Mutations in a nanobody designed against a Variovorax TrfB domain protein

The target was a TrfB transcriptional repressor protein domain-containing protein from Variovorax.

Target sequence: MTRSEFNALSKRARLRATLSRDAAYMVLVGGVRPGIAAREVGTTPQALTNTLRKLRDAMKESTAHSRTHAAADHHVGS

Starting nanobody, numbered sequentially along the chain: QVQLVESGGGLVQAGGSLRLSCAASGFTVSDSYLYWYRQAPGKEREWVAAIRDSDSDTEYADSVKGRFTISRDNAKNTVYLQMNSLKPEDTAVYYCYVLNRRLYWGQGTQVTVSA

Predicted starting complex, target first:
């Protein structure tokens, strides 16, 4: 993923400018392992996991093929 | 081949000002997320400031808001931290960090604020 794509996705997911968002950038743009990314920027693994989940859910909102896409915001069952 | 060289640290009295510089090579500062971190003796490293996709996309730690300003000069490929109204608790080694695909950092520059 490019830096510009990450910024657009982060805005769509309404992420605040935080260290966990920057660690997610390292993972998704930089290909860094999550545990390493969290440690390097100074956030917790849990905060990074939550941030990555929000970004993944935002990416899936535009996909229309599987019935597994619905949720509270992102999945309703199937 | 990413290199970061911090400078501008020193001894200053409380209430004084310093400007830290971070000269970068091996990447373009305008295309990167850039940070200042600091570490006081015996303490964990603390994030201070970030500048991300635009010169207005800045963020600061609560302890430095209104006193510190991060900026960059794309022509000089250099990142700055303007530190005003310095306090003794700002005493630390200050590090410039670059996030391209990975996180890189320099050797640090010492800032000492005397009462």
């Amino acid at each position: 993923m490019t830096r510009s794509e990450f910024n657009a996705l982060s805005k769509r997911a309404r992420l605040r400018a935080t260290l966990s968002r920057d660690a997610a950038y390292m993972v998704l743009v930089g290909g860094v392992r999550p545990g390493i990314a969290a440690r390097e920027v100074g956030t917790t693994p849990q905060a990074l996991t939550n941030t990555l989940r929000k970004l993944r859910d935002a990416m899936k909102e535009s996909t229309a093929h599987s019935r597994t896409h619905a949720a509270a915001d992102h999945h309703v069952g199937s | 081949q990413v290199q970061l060289v911090e400078s501008g640290g020193g001894l200053v009295q409380a209430g004084g000002s310093l400007r830290l510089s971070c000269a970068a090579s091996g990447f373009t500062v305008s295309d990167s997320y850039l940070y200042w971190y600091r570490q006081a003796p015996g303490k964990e490293r603390e994030w201070v400031a970030a500048i991300r996709d635009s010169d207005s996309d800045t963020e600061y730690a609560d302890s430095v808001k209104g006193r510190f300003t991060i900026s960059r000069d794309n022509a000089k490929n250099t990142v700055y931290l303007q530190m005003n109204s310095l306090k003794p608790e700002d005493t630390a080694v200050y590090y410039c960090y670059v996030l391209n695909r990975r996180l890189y950092w320099g050797q640090g520059t010492q800032v000492t604020v005397s009462a």

All structures and effects described here were predicted by computation, and none rests on a binding measurement.

The first trial evaluated D53P in CDR2, where the aspartate formed a salt bridge with target R3 and a hydrogen bond with target N7. The resulting binder was predicted to be about as tight as the starting design, which remained the current lead. Proline only grazed R3, while binder Y33 lost its packing against R3 and binder Y37 gained packing against target V41. The aspartate's polar contacts therefore seemed dispensable, or their loss was offset elsewhere.

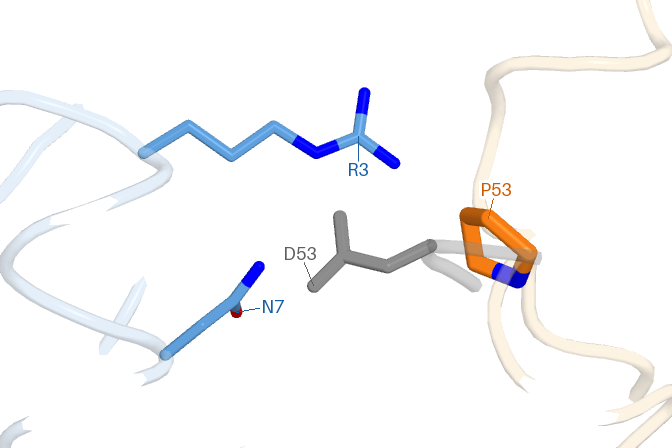
D53P beside target R3 and N7, with the old side chain in gray, the new one in orange and target residues in blue. Only one of the repeated predictions is pictured each time, with dashes for its possible hydrogen bonds; only those that persist from model to model count as bonds in the text.

The next trial combined V29F in CDR1 with R52G in CDR2. V29 had no steady contact with the target, whereas R52 lay against target A17 and formed a salt bridge with D22, close to the like charge of R21. This binder was predicted to bind more weakly than the current lead. It could not be placed reliably on the target. Loss of the salt bridge was a plausible cause, although the trial did not separate the two mutations.

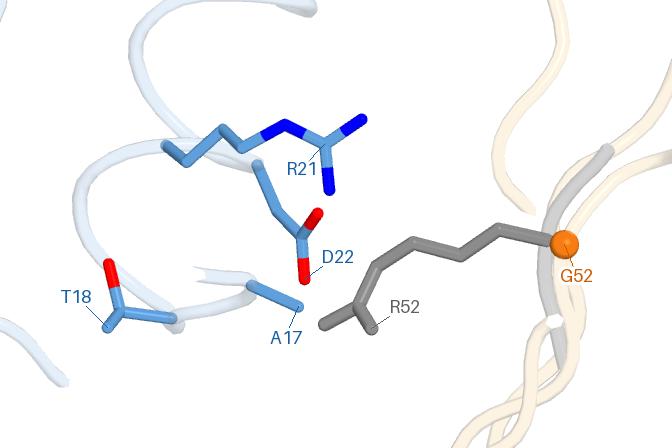
R52G, overlaid on the earlier pose, with target A17, T18, R21 and D22.

N100E changed a CDR3 asparagine that only brushed target Y25. The binder carrying it was expected to bind far more avidly than the current lead, and it became the new lead. E100 made a backbone-mediated hydrogen bond with Y25. Binder Y35 and Y37 gained packing against target L19 and V41, respectively, and binder R52 gained a hydrogen bond to the backbone of target A17. Meanwhile, binder Y33 lost its contacts with target R3 and N7, and binder D53 lost its salt bridge with R3. These scattered changes suggested that the nanobody had settled into a slightly different position, which may have mattered more than any contact of the glutamate itself.

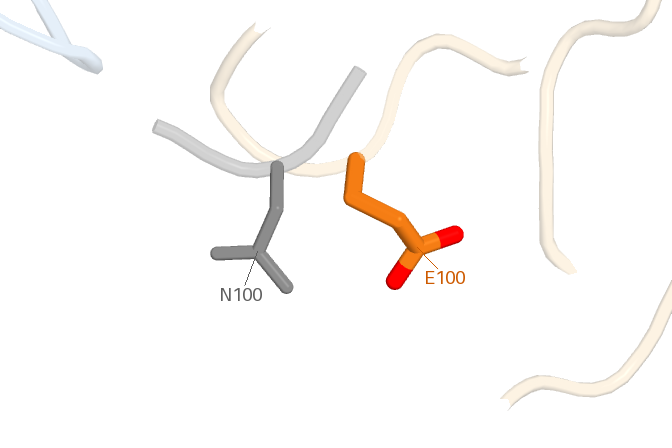
N100E, with no target residue close enough to be drawn.

R52Y was evaluated next. In the current lead, this arginine rested against target A17 and T18, hydrogen-bonded to the A17 backbone and paired with D22. The resulting binder was predicted to be far looser than the lead, and no dependable complex emerged. Tyrosine can donate a hydrogen bond, but it presumably could not replace a flexible, positively charged side chain reaching both a backbone carbonyl and a carboxylate.

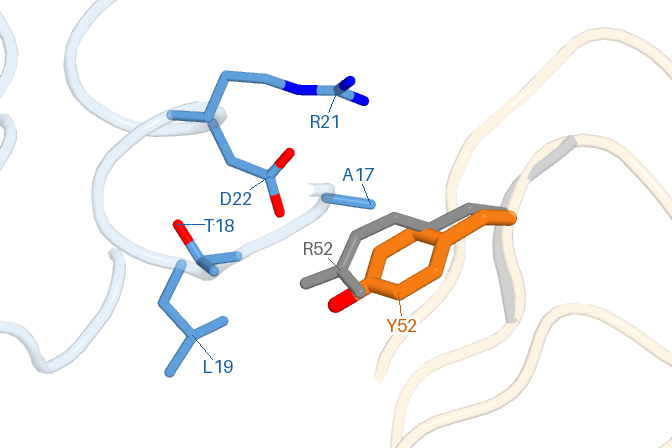
R52Y, overlaid on the earlier pose, with target A17, T18, L19, R21 and D22.

D53S was then paired with L99Y. D53 now only grazed target R21, while L99 in CDR3 sat against the helical target residues D22, Y25 and M26. This binder was predicted to bind much more weakly than the current lead. Its position on the target was uncertain. Crowding by the larger, more polar tyrosine was a reasonable explanation, but a contribution from D53S could not be excluded.

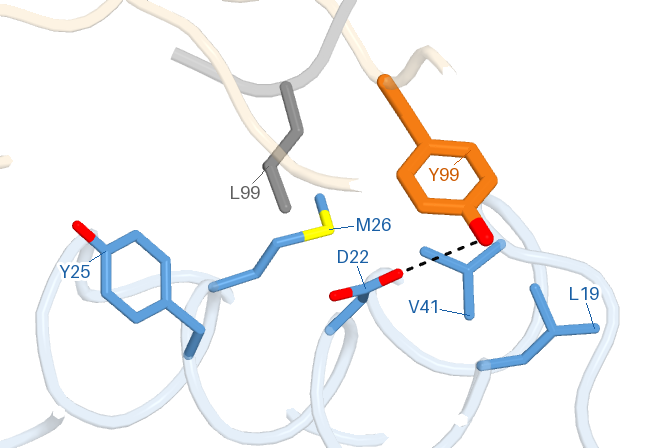
L99Y with target L19, D22, Y25, M26 and V41.

E59W replaced a CDR2 glutamate that lightly touched the target loop residues A17 and T18. The binder with this mutation was expected to bind far less avidly than the current lead. The model gave no reliable arrangement of the two proteins. Since the glutamate had made so little contact, either the bulk of the indole or the removal of a negative charge might have been responsible.

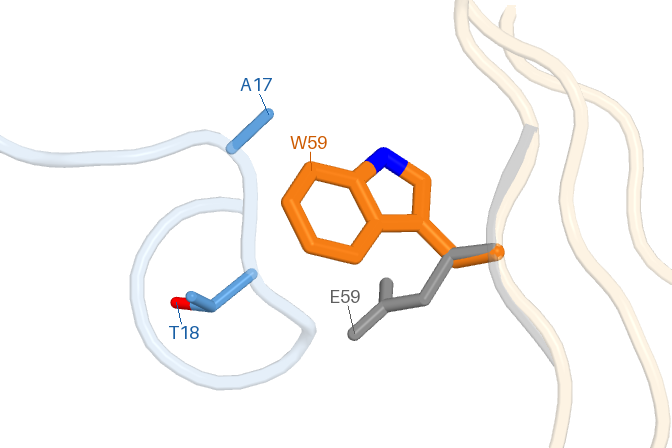
E59W, overlaid on the earlier pose, with target A17 and T18.

The following trial evaluated E59M at the same position beside target A17 and T18. The resulting binder was predicted to be much looser than the current lead. Methionine still grazed A17, and the contacts did not explain so large an effect. Because methionine is close to glutamate in size, the two mutations together pointed more toward a need for negative charge or polarity than toward crowding alone.

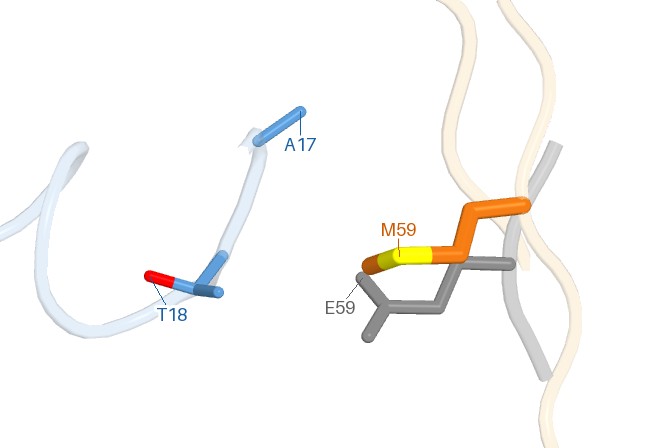
E59M with target A17 and T18.

R52F and D53N were introduced together, replacing the arginine that engaged target A17, T18 and D22 and the aspartate that skimmed target R21. This binder was predicted to bind far more weakly than the current lead. It had no well-defined binding position. Phenylalanine can form neither the salt bridge nor the hydrogen bond of arginine, making R52F the likelier cause, though this pair alone could not establish that.

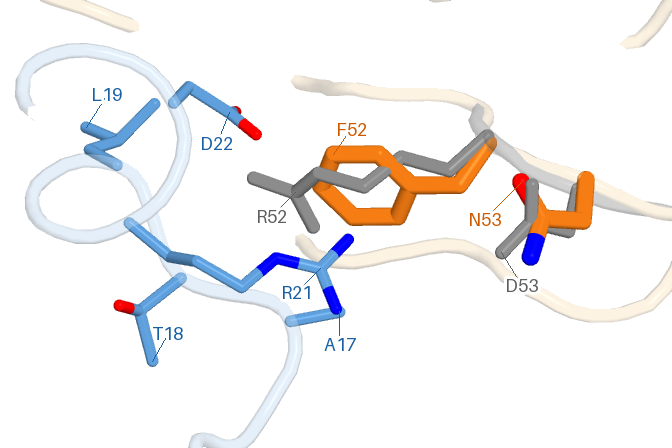
R52F and D53N, overlaid on the earlier pose, with target A17, T18, L19, R21 and D22.

Y33L altered a CDR1 tyrosine that, in the current lead, hydrogen-bonded to target R21 and lay against D22. The binder with leucine was expected to bind much less avidly than the lead. Only a faint contact with D22 remained. An aromatic ring with a hydroxyl group probably suited this charged stretch of helix better than a shorter, purely nonpolar side chain.

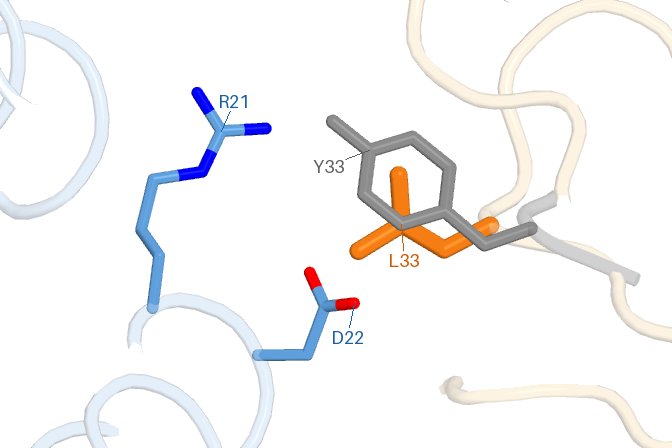
Y33L with target R21 and D22.

R52F was then evaluated alone, at the position contacting target A17, T18 and D22. The resulting binder was predicted to be far looser than the current lead, again without a trustworthy pose. R52F was thus sufficient for a large loss without D53N, supporting the inference that a ring could not substitute for the arginine's polar interactions.

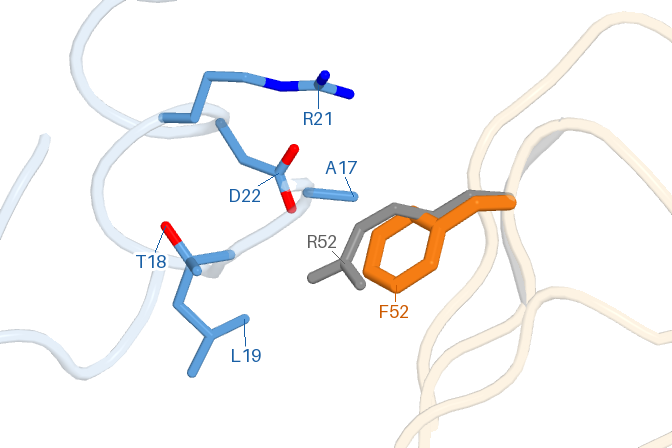
R52F, overlaid on the earlier pose, with target A17, T18, L19, R21 and D22.

The next trial combined D53E and E59D, lengthening the acidic side chain that grazed target R21 and shortening the one that grazed target A17 and T18. This binder was predicted to bind more strongly than the current lead, and both mutations were carried forward. E53 made no steady target contact, and D59 touched A17 only lightly. Elsewhere, binder W105 gained packing against target E40, and binder Y33 lost its packing against target D22. The contacts offered no clear explanation, and neither mutation could be credited alone. Unlike E59W and E59M, however, the pair preserved the negative charge at position 59.

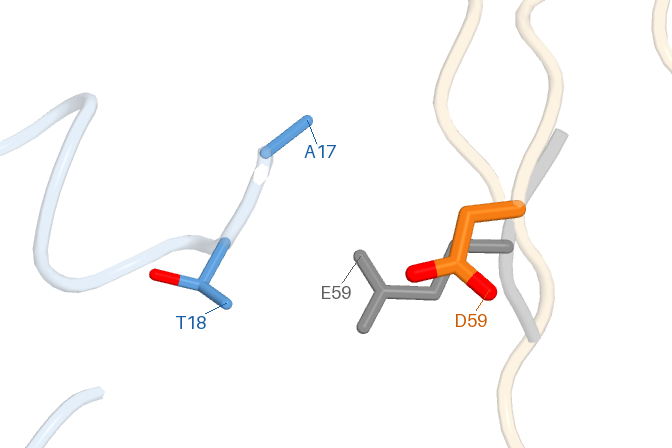
E59D with target A17 and T18.

Y97S replaced a tyrosine at the base of CDR3 that had marginal contact with target E40. The binder with serine was expected to bind more avidly than the current lead, and it became the new lead. S97 had no persistent contact with the target, and binder W105 no longer lay against E40. With no contact gained, the reason was unclear. Removing a bulky ring may have given neighbouring CDR3 residues more room to settle.

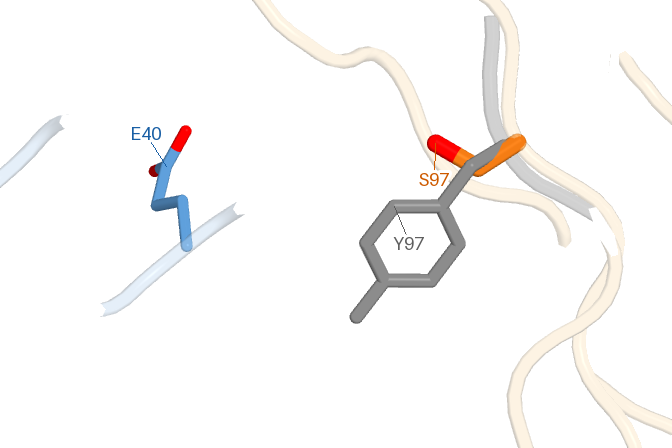
Y97S with target E40.

L99W was evaluated at the leucine seated against target D22, Y25 and M26. The resulting binder was predicted to be much looser than the current lead. Tryptophan retained Y25 and M26 and reached target V32, but lost D22. Binder Y33, Y35 and E53 gained packing against target D22, V41 and R3, respectively, while binder L103 lost its hold on V41. The large ring probably disturbed a close fit that the new contacts could not make up for, consistent with the earlier variant containing L99Y.

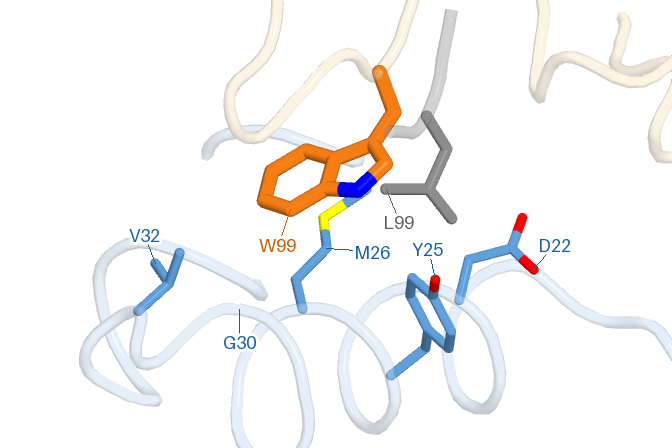
L99W with target D22, Y25, M26, G30 and V32.

L103P changed a CDR3 leucine that rested against target M26, E40 and V41. This binder was predicted to bind far more weakly than the current lead. Proline kept only the contact with M26. Its short ring apparently could not span the patch between M26 and V41, and it may also have constrained the loop's backbone.

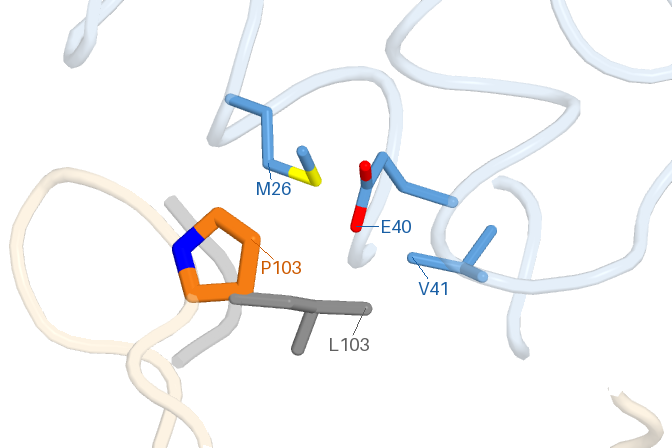
L103P with target M26, E40 and V41.

R52G was next tested by itself, at the arginine that contacted target A17 and T18 and paired with D22 near R21. The binder with glycine was expected to bind far less avidly than the current lead. No convincing complex was obtained. Since removing the side chain failed just as the rings had, the missing arginine interactions seemed a better explanation than clashes, and they evidently outweighed any repulsion from R21.

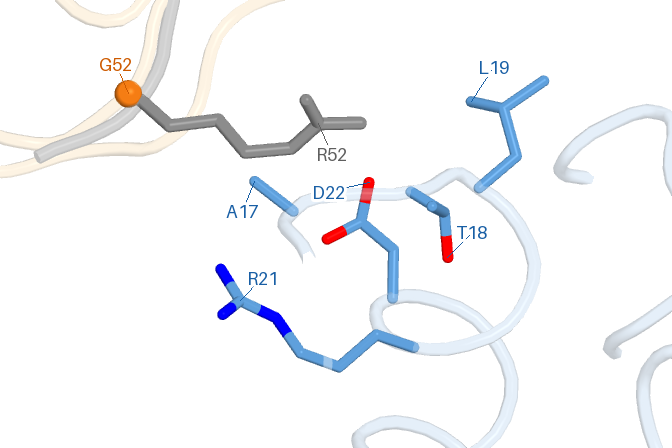
R52G, overlaid on the earlier pose, with target A17, T18, L19, R21 and D22.

R52Y was evaluated again, now in the lead carrying D53E, E59D and Y97S, where the arginine still bridged target A17 and D22. The resulting binder was predicted to be far looser than the current lead, and its pose remained unresolved. The intervening mutations had apparently not reduced the dependence on arginine.

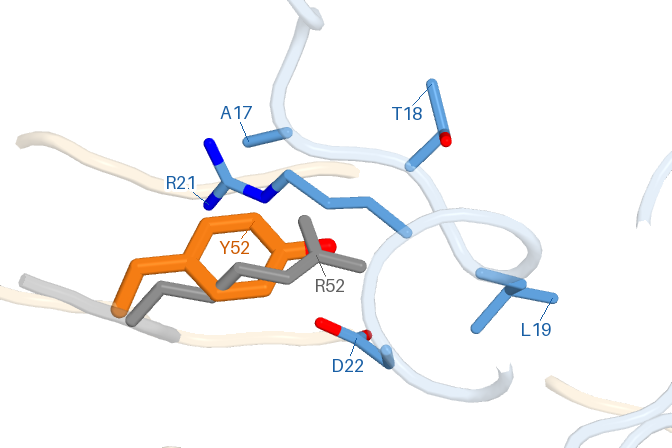
R52Y, overlaid on the earlier pose, with target A17, T18, L19, R21 and D22.

Y33L was also revisited in this background, in which the tyrosine only skimmed target R21 and D22. This binder was predicted to bind more weakly than the current lead. Leucine again just grazed D22. The penalty was smaller than before, perhaps because there was no longer a hydrogen bond to R21 to lose, although such faint contacts did not fully account for the remaining preference for tyrosine.

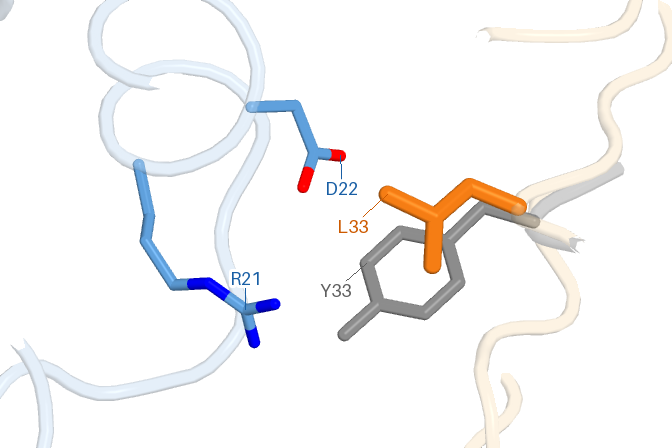
Y33L with target R21 and D22.

R101S and L103Y were combined in CDR3. R101 hydrogen-bonded to the backbone of target V29 and lay against G30, while L103 covered target M26, E40 and V41. The binder with both mutations was expected to bind less avidly than the current lead. Tyrosine retained all three of the leucine's partners, whereas serine lost the hydrogen bond and only brushed target Y25, M26 and G30. This suggested that R101S carried the cost, but neither mutation was tested alone.

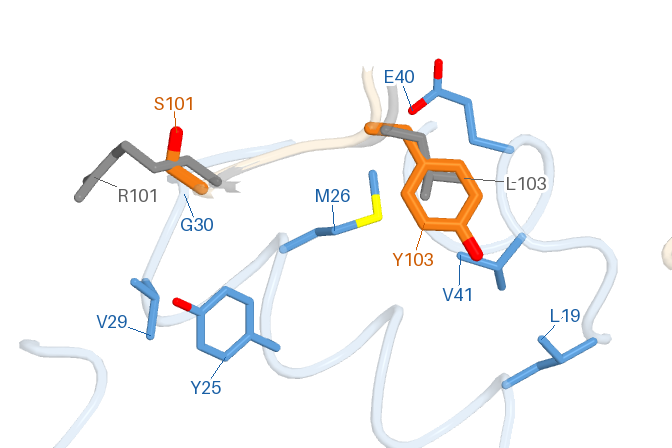
L103Y and R101S with target L19, Y25, M26, V29, G30, E40 and V41.

L103N was evaluated at the same leucine, against target M26, E40 and V41. The resulting binder was predicted to be much looser than the current lead. Like proline, asparagine kept only M26. Because asparagine lacks proline's backbone constraint, the shared outcome suggested that this position needed nonpolar surface extending to E40 and V41.

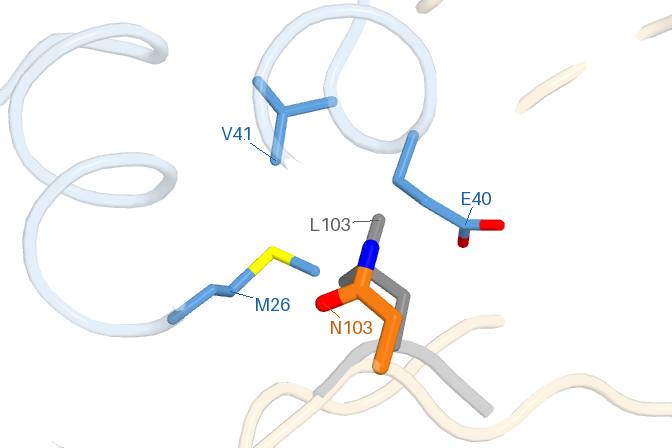
L103N with target M26, E40 and V41.

The best design overall was the lead established by Y97S, which also carried D53E, E59D and N100E. It was predicted to bind far more strongly than the starting nanobody, with a confidently modelled interface.

Final sequence: QVQLVESGGGLVQAGGSLRLSCAASGFTVSDSYLYWYRQAPGKEREWVAAIRESDSDTDYADSVKGRFTISRDNAKNTVYLQMNSLKPEDTAVYYCSVLERRLYWGQGTQVTVSA

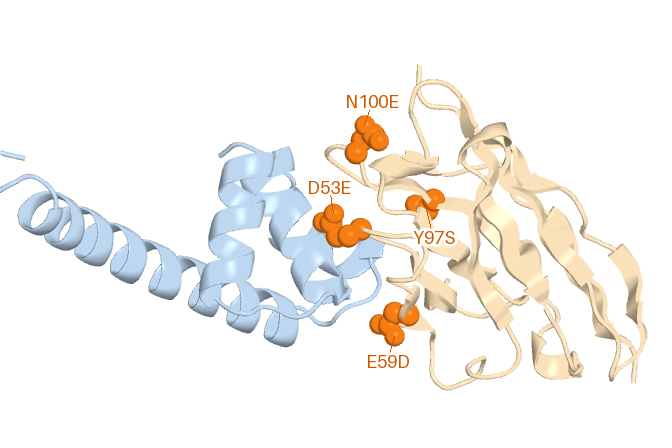
The final complex, with the target in pale blue, the binder in pale orange and side chains that differ from the start as orange spheres.

The predictions favored a binder that combined a charged anchor with closely fitted nonpolar packing. The anchor was binder R52, which paired with target D22 and hydrogen-bonded to the A17 backbone. The packing came from binder L99 against target D22, Y25 and M26, and from binder L103 across target M26, E40 and V41. Binder R101 reached the backbone of target V29, and binder R102 formed a salt bridge with target E40. Further support came from binder residues that were never varied: Y35 against target L19 and D22, Y37 against V41, W47 against L19, and D31 through a backbone hydrogen bond with R3.

Around this core, the predictions favored tyrosine at binder position 33, a small serine at 97, glutamate at 100, and the acidic pair E53 and D59, even though none was a major contact in the final model. They argued against glycine or aromatic rings at 52, leucine at 33, hydrophobic side chains at 59, a large ring at 99, and proline or a short polar side chain at 103.